How does a binder cover a surface that is part oily and part charged? The site on this YolD-like protein from Bacillaceae sets aromatic and aliphatic side chains beside acidic groups and exposed backbone. Burying the nonpolar parts is favorable, but any polar group stripped of water needs a new partner. The binder facing this problem is a nanobody. Every structure and every effect on binding described here comes from computation, with nothing measured.

The target sequence is: MIMPEHVEMLNEWYESENFVEKPILSEDQLQEMKQTIQEAVKFKRKIFIFFYDNGKVGLVEGIIKGHGMGKLEVENNDGVDYLAPSEVVDVSIV

The starting nanobody is: EVQLQASGGGLVQAGGSLRLSCAASRSISRILTSGWYRQAPGKQRELVASILFRSVPLYPDSVKGRFAISRDNAENTVYLQMNSLKPEDTAVYYCNTRLTDGNDFWGQGTQVTVSS

The two are predicted to dock like this:
């Protein structure tokens, strides 16, 4: 019937026909992304994170709570998402 | 209200090139993505190229390094450079910009026809 009450990472352009190749980031892009993540962690700022998963790019937004066991812990309305840094392709602080 | 104007389509022989432009009527803030889609008769619309926040480009395998998307923020314009065009690239091409608040803007289509 109608709407589940859950937070889900959605990107409206991720329909079944929108498979993409994983982007290759330059050294400068990787460094800028690292600096943005460090800033978001330090100041507890909400961050938008694009990540690559099995041919598609997804979007997570939230507050980064930690970096344990090689993963980013991103808290949002529905809980905590865990992202491997290798999956992250772009980030921005809102 | 922001309006997107797509242009640059036309008729070209296989192996040729075209450059599409998508100009915004004013500066746009809080852009999540900008991209190009295409739709051929009888087929579903498909993604051709997208740019994420920091100009990270994304491409489906079908364009195999033949297409390049770029953004000129000073001109409020997104470009699609299409090289080594094939008859299979014949379609109406649409540009799109999505904002972080979920608003979605589409340009009108521009026809690209690649003859053998």
């Amino acid at each position: 019937m109608i709407m589940p009450e859950h937070v889900e990472m959605l990107n409206e352009w991720y329909e079944s026909e929108n498979f993409v190749e994983k982007p290759i980031l330059s050294e400068d892009q990787l460094q800028e992304m690292k600096q943005t993540i460090q800033e978001a962690v330090k100041f507890k700022r909400k961050i938008f994170i694009f990540f690559y998963d099995n041919g598609k790019v997804g979007l997570v937004e939230g507050i980064i709570k930690g970096h344990g066991m090689g993963k980013l812990e991103v808290e949002n309305n529905d809980g905590v998402d865990y992202l491997a840094p290798s999956e992250v392709v772009d980030v921005s602080i809102v | 209200e922001v309006q997107l104007q797509a242009s640059g389509g036309g008729l070209v022989q296989a192996g040729g090139s075209l450059r599409l432009s998508c100009a915004a009527s004013r500066s746009i803030s809080r852009i999540l993505t900008s991209g190009w889609y295409r739709q051929a008769p009888g087929k579903q619309r498909e993604l051709v190229a997208s740019i994420l926040f920091r100009s990270v480009p994304l491409y489906p395998d079908s364009v195999k390094g033949r297409f390049a998307i770029s953004r000129d923020n000073a001109e409020n314009t997104v470009y699609l450079q299409m090289n080594s065009l094939k008859p299979e690239d014949t379609a109406v091409y649409y540009c799109n910009t999505r904002l972080t608040d979920g608003n979605d803007f589409w340009g009108q289509g521009t026809q690209v026809t690649v003859s053998s």

Residues are numbered sequentially along each chain, not by an antibody numbering scheme. Each design makes one substitution in the running best, which at first is the starting nanobody.

## Design 1: Y59->G

What happens when Y59, in the binder's CDR2, becomes glycine? The design scores far below the running best. Y59 forms a backbone-to-backbone hydrogen bond with target E21, whereas the glycine variant cannot be placed on the target with confidence. Glycine has the atoms needed for that bond, so the tyrosine side chain may help hold the backbone in position.

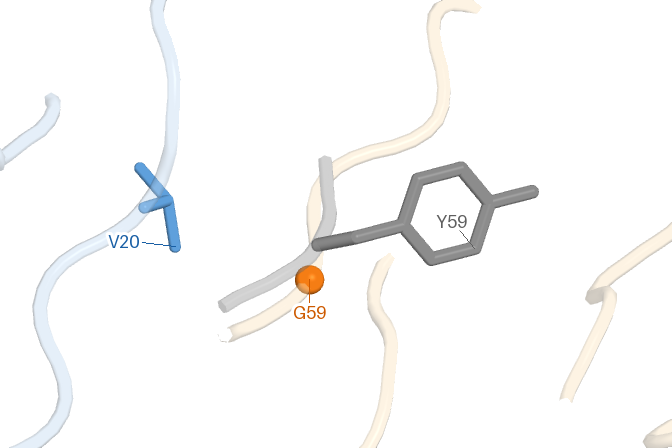
Y59->G near target V20, with the old side chain in gray, the new one in orange and target residues in blue. Only one of the repeated predictions is pictured each time, with dashes for its possible hydrogen bonds; the text follows the consensus of the predictions, so the two can differ.

## Design 2: R54->G

How does glycine fare in place of R54, also in CDR2? It scores far below the running best. The arginine forms salt bridges with target E32 and D90 and hydrogen bonds to T36 and the backbone of V91. It also lies against D90 and bonds to it through its own backbone. With glycine, no reliable binding arrangement emerges, plausibly because the acidic patch loses its positive partner or the loop loses its shape.

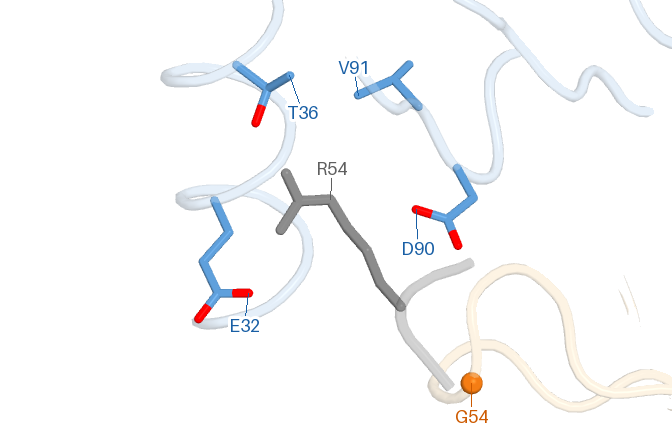
R54->G laid onto the earlier design's pose, with target E32, T36, D90 and V91.

## Design 3: L58->Y

What does a tyrosine at CDR2 position 58 do? This design lands far below the running best. Binder L58 nestles against target V20, P23 and V57, a nonpolar cluster well suited to leucine. The tyrosine variant has no dependable pose, which suggests that a rigid ring tipped with a hydroxyl fits the space poorly.

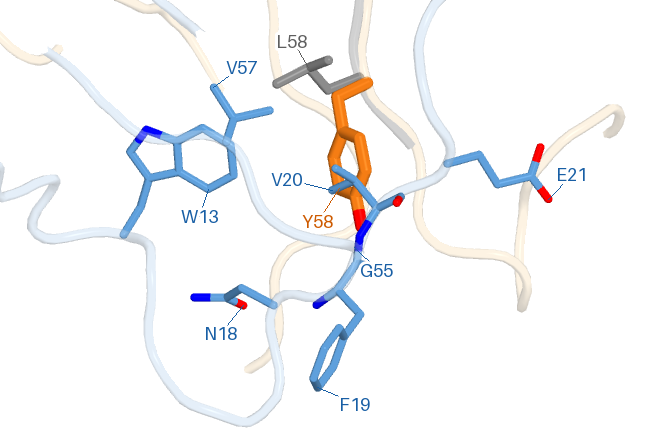
L58->Y laid onto the earlier design's pose, with target residues including V20, E21 and V57.

## Design 4: L58->F

And phenylalanine at the same position? It too scores far below the running best. Leucine's contacts with target V20, P23 and V57 again give way to an uncertain placement. Phenylalanine has no hydroxyl, so polarity alone cannot account for both results, and the size or flat shape of the ring is the likelier cause.

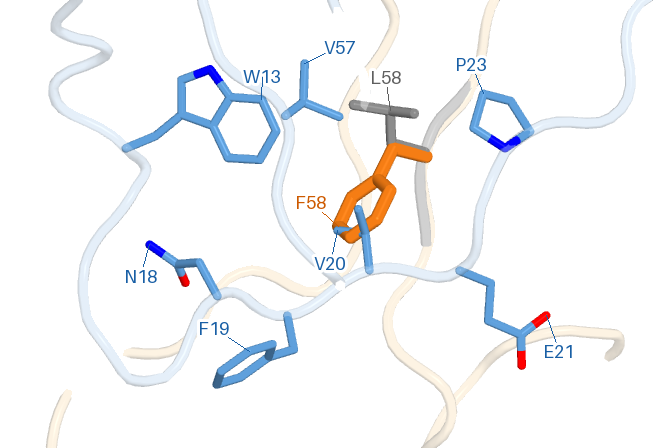
L58->F laid onto the earlier design's pose, with target residues including V20, P23 and V57.

## Design 5: F53->L

What follows when F53 in CDR2 becomes leucine? The design scores below the running best. F53 spreads across target F48, F50, D90, V91 and S92, all on strands, and its backbone hydrogen bonds to D90. Leucine keeps only the contacts with F50 and S92. It is still hydrophobic, but apparently cannot cover the surface that the phenyl ring does.

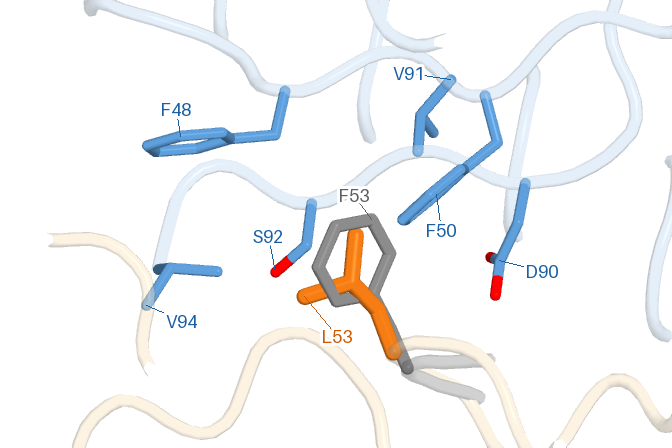
F53->L with target F48, F50, D90, V91, S92 and V94.

## Design 6: R54->D

How does the binder respond to aspartate at position 54? It scores far below the running best. Arginine's salt bridges to target E32 and D90 are no longer possible, and the complex cannot be modelled with confidence. An acid beside these acids would be expected to repel them, although the glycine result shows that losing arginine is costly even without a reversed charge.

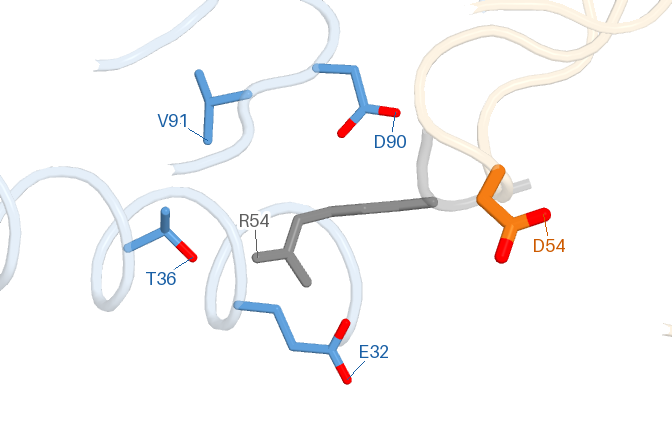
R54->D laid onto the earlier design's pose, with target E32, T36, D90 and V91.

## Design 7: T33->S

What is the effect of changing T33, in CDR1, to serine? The design scores above the running best and takes its place, so S33 is carried forward. Threonine rests against target F50, while serine, a methyl group smaller, makes no consistent contact with the target here. The contacts do not explain the gain, though removing the methyl may let neighboring residues settle differently.

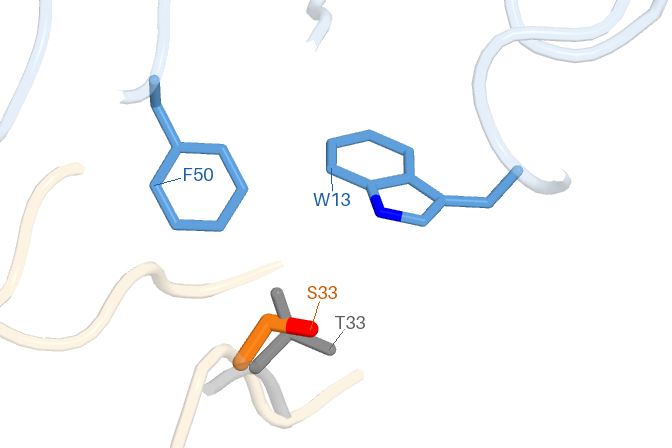
T33->S with target W13 and F50.

## Design 8: F53->Y

With S33 in place, how does tyrosine compare with binder F53? It scores below the running best. Y53 keeps the contact with target S92 and gains a backbone hydrogen bond to D90, but no longer packs against F48, F50, D90 or V91. Binder L32 also loses touch with target L59. The added hydroxyl probably shifts the ring off the aromatic patch, so that, like leucine, it covers less than phenylalanine does.

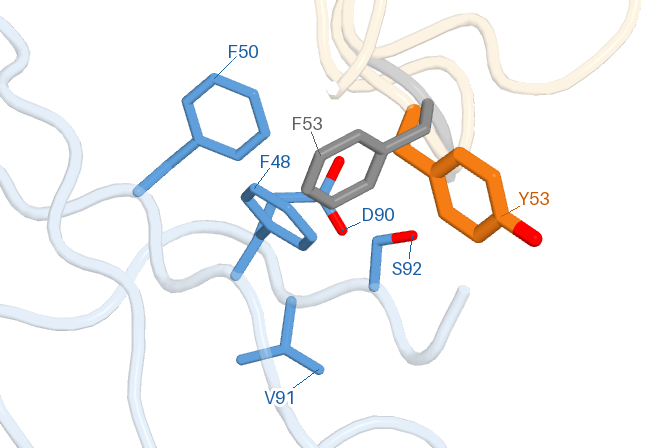
F53->Y with target F48, F50, D90, V91 and S92.

## Design 9: R54->N

Where does neutral, polar asparagine at position 54 leave the binder? It scores far below the running best, with no trustworthy pose. In the model of the running best, which now carries S33, R54 has no persistent contact with the target, so lost salt bridges cannot simply be blamed. Arginine may instead supply a general attraction to the acidic surface, or support the conformation of CDR2.

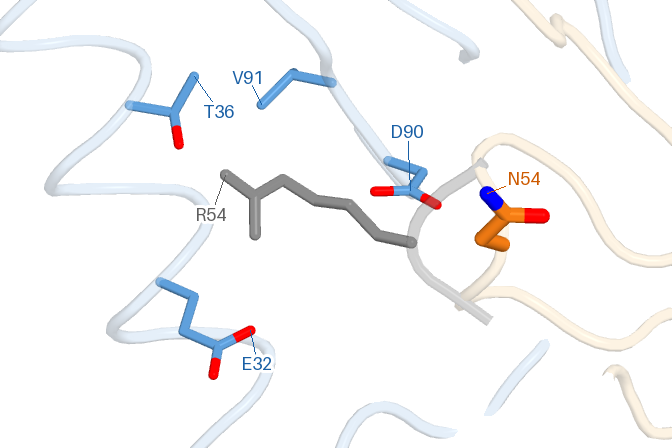
R54->N laid onto the earlier design's pose, with target E32, T36, D90 and V91.

## Design 10: L52->F

What if L52, in CDR2, becomes phenylalanine? The result falls far below the running best. Leucine sits against target F50 and D90, and with phenylalanine the binder's position becomes uncertain. A ring might in principle stack on F50, but the space here seems unable to take the extra bulk.

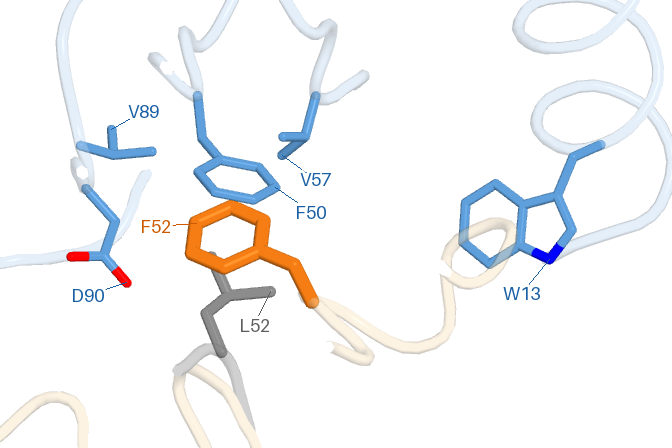
L52->F with target W13, F50, V57, V89 and D90.

## Design 11: L58->W

How does tryptophan do at binder position 58? It scores far below the running best. L58 now touches target W13 as well as V20, P23 and V57, but the tryptophan variant yields no convincing complex. Every aromatic side chain tried here behaves alike, consistent with a space shaped for leucine.

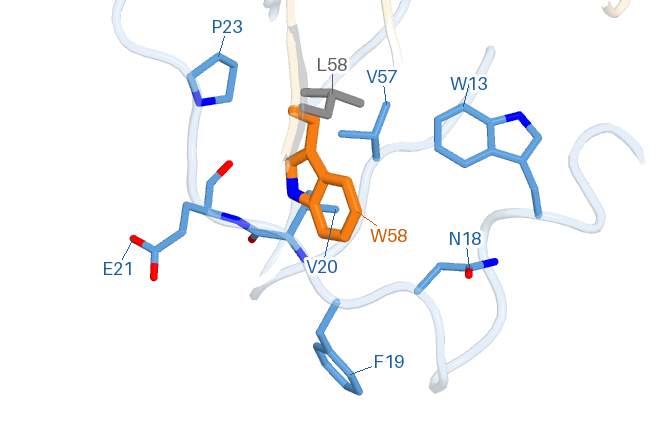
L58->W laid onto the earlier design's pose, with target residues including W13, V20, P23 and V57.

## Design 12: R54->G

What does R54->G do now that the binder carries S33? Once more it scores far below the running best, and no reliable pose is found. The penalty therefore appears whether or not the arginine shows stable contacts in the parent model. Those contacts alone cannot explain its importance, and both charge and loop shape remain possible reasons.

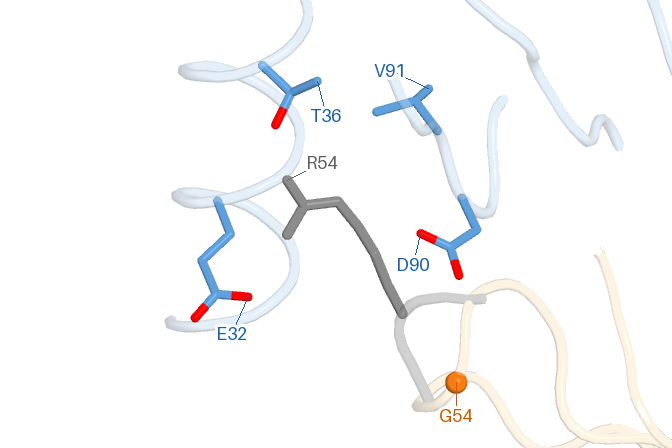
R54->G in the S33 binder, laid onto the earlier design's pose, with target E32, T36, D90 and V91.

## Design 13: L32->V

What comes of exchanging L32, in CDR1, for valine? The design scores far below the running best. Leucine reaches target F48, F50 and L59, while the shorter valine keeps F50 and L59 but loses F48. Leucine's extra length seems necessary to span this hydrophobic strand surface.

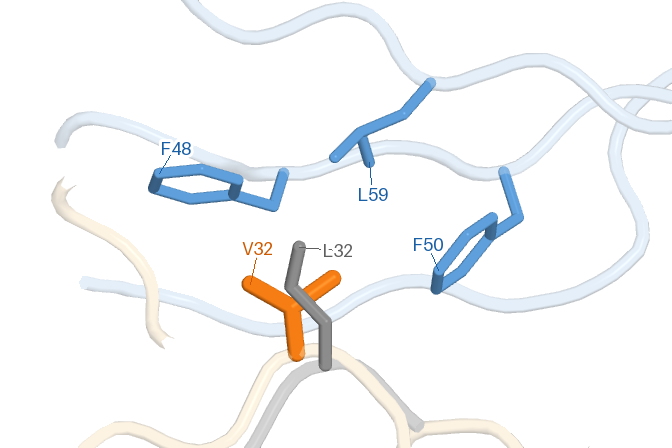
L32->V with target F48, F50 and L59.

## Design 14: L58->V

And how does valine fare at binder position 58? This design also sits far below the running best. Where leucine meets target W13, V20, P23 and V57, valine gives no well-defined binding mode. It branches close to the backbone and probably falls short of the cluster. With larger and smaller residues both penalized, a match in shape appears to matter more than hydrophobicity alone.

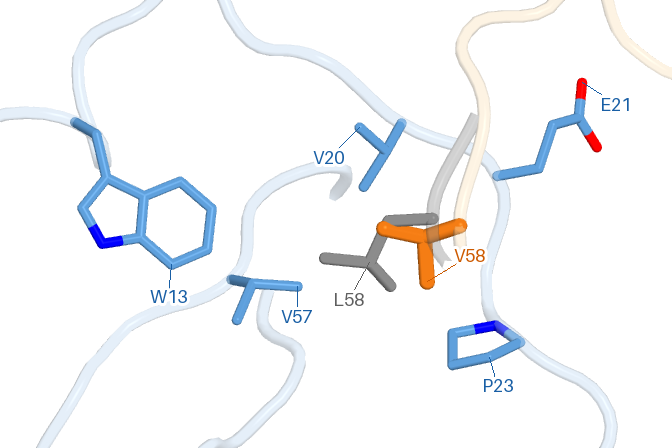
L58->V laid onto the earlier design's pose, with target W13, V20, E21, P23 and V57.

## Design 15: Y59->K

What does lysine do in place of binder Y59? It scores far below the running best. The backbone hydrogen bond to target E21 disappears, and K59 only grazes V20 and E21, forming no salt bridge despite its charge. Together with the glycine result, this suggests that tyrosine positions the backbone in a way neither flexible replacement can.

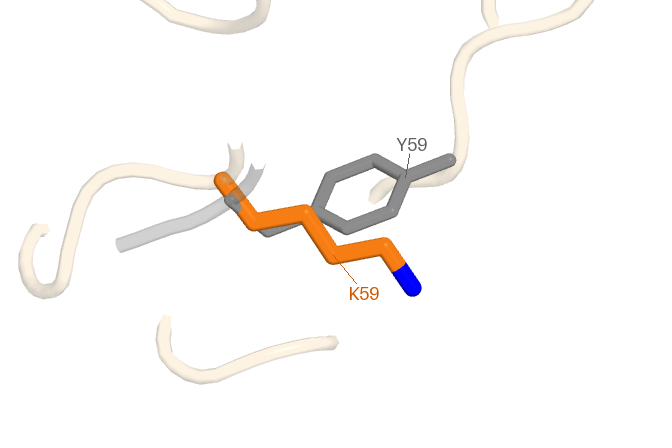
Y59->K, with no target residue close enough to be drawn.

## Design 16: P57->T

What happens when P57, in the binder's CDR2, becomes threonine? The design scores above the running best and replaces it. Both proline and threonine merely brush target P23, and the contacts change elsewhere. Binder S55 gains a hydrogen bond to target Q29, binder D61 comes to rest against target E21, and binder V56 loses target L25. Removing proline's backbone constraint may allow CDR2 to adjust to the surface.

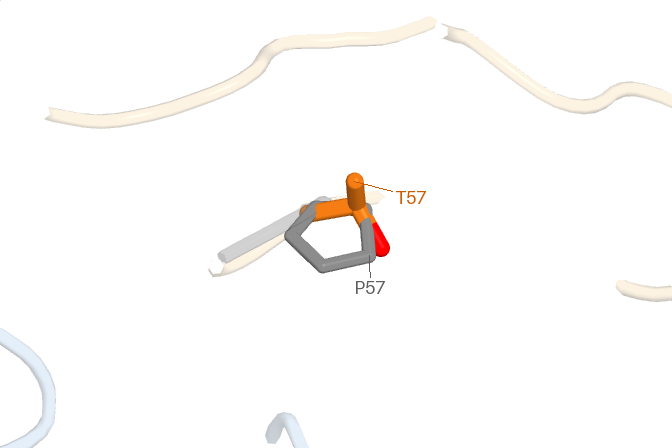
P57->T, with no target residue close enough to be drawn.

## What the predictions favor

The best design overall carries T33->S and P57->T. It scores above the starting nanobody, and its predicted interface is moderately confident.

Its sequence is: EVQLQASGGGLVQAGGSLRLSCAASRSISRILSSGWYRQAPGKQRELVASILFRSVTLYPDSVKGRFAISRDNAENTVYLQMNSLKPEDTAVYYCNTRLTDGNDFWGQGTQVTVSS

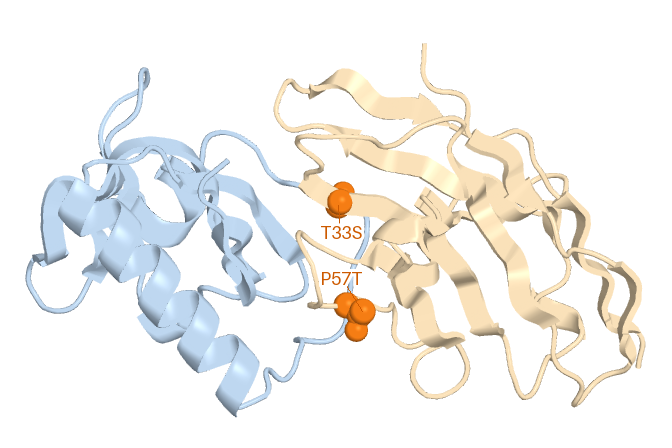
The final complex, with the target in pale blue, the binder in pale orange and the side chains changed from the start as orange spheres.

The predictions favor closely fitted nonpolar side chains on the target's strands. Binder L32 spans target F48, F50 and L59, binder L52 meets F50 and D90, and binder F53 covers F48, F50 and the stretch from D90 to S92. Binder position 58 needs leucine against target V20, P23 and V57. Tyrosine is favored at binder position 59, where the backbone pairs with target E21, and arginine at 54, although it makes no steady contact in the final model.

The gains come from small hydroxyl-bearing residues at the margins, serine at 33 and threonine at 57. In the final model, binder S33 hydrogen bonds to target Y14 and binder S55 to Q29. The framework also takes part: L47 bonds through its backbone to target N18, and K64 forms a salt bridge with target E21, which also lies close to the like-charged binder D61. These framework positions remain untested.

The predictions argue against aromatic rings at binder positions 52 and 58, valine at 32 or 58, leucine or tyrosine at 53, glycine, aspartate or asparagine at 54, and glycine or lysine at 59. On this target they favor preserving the fit of the hydrophobic center and making small changes around it.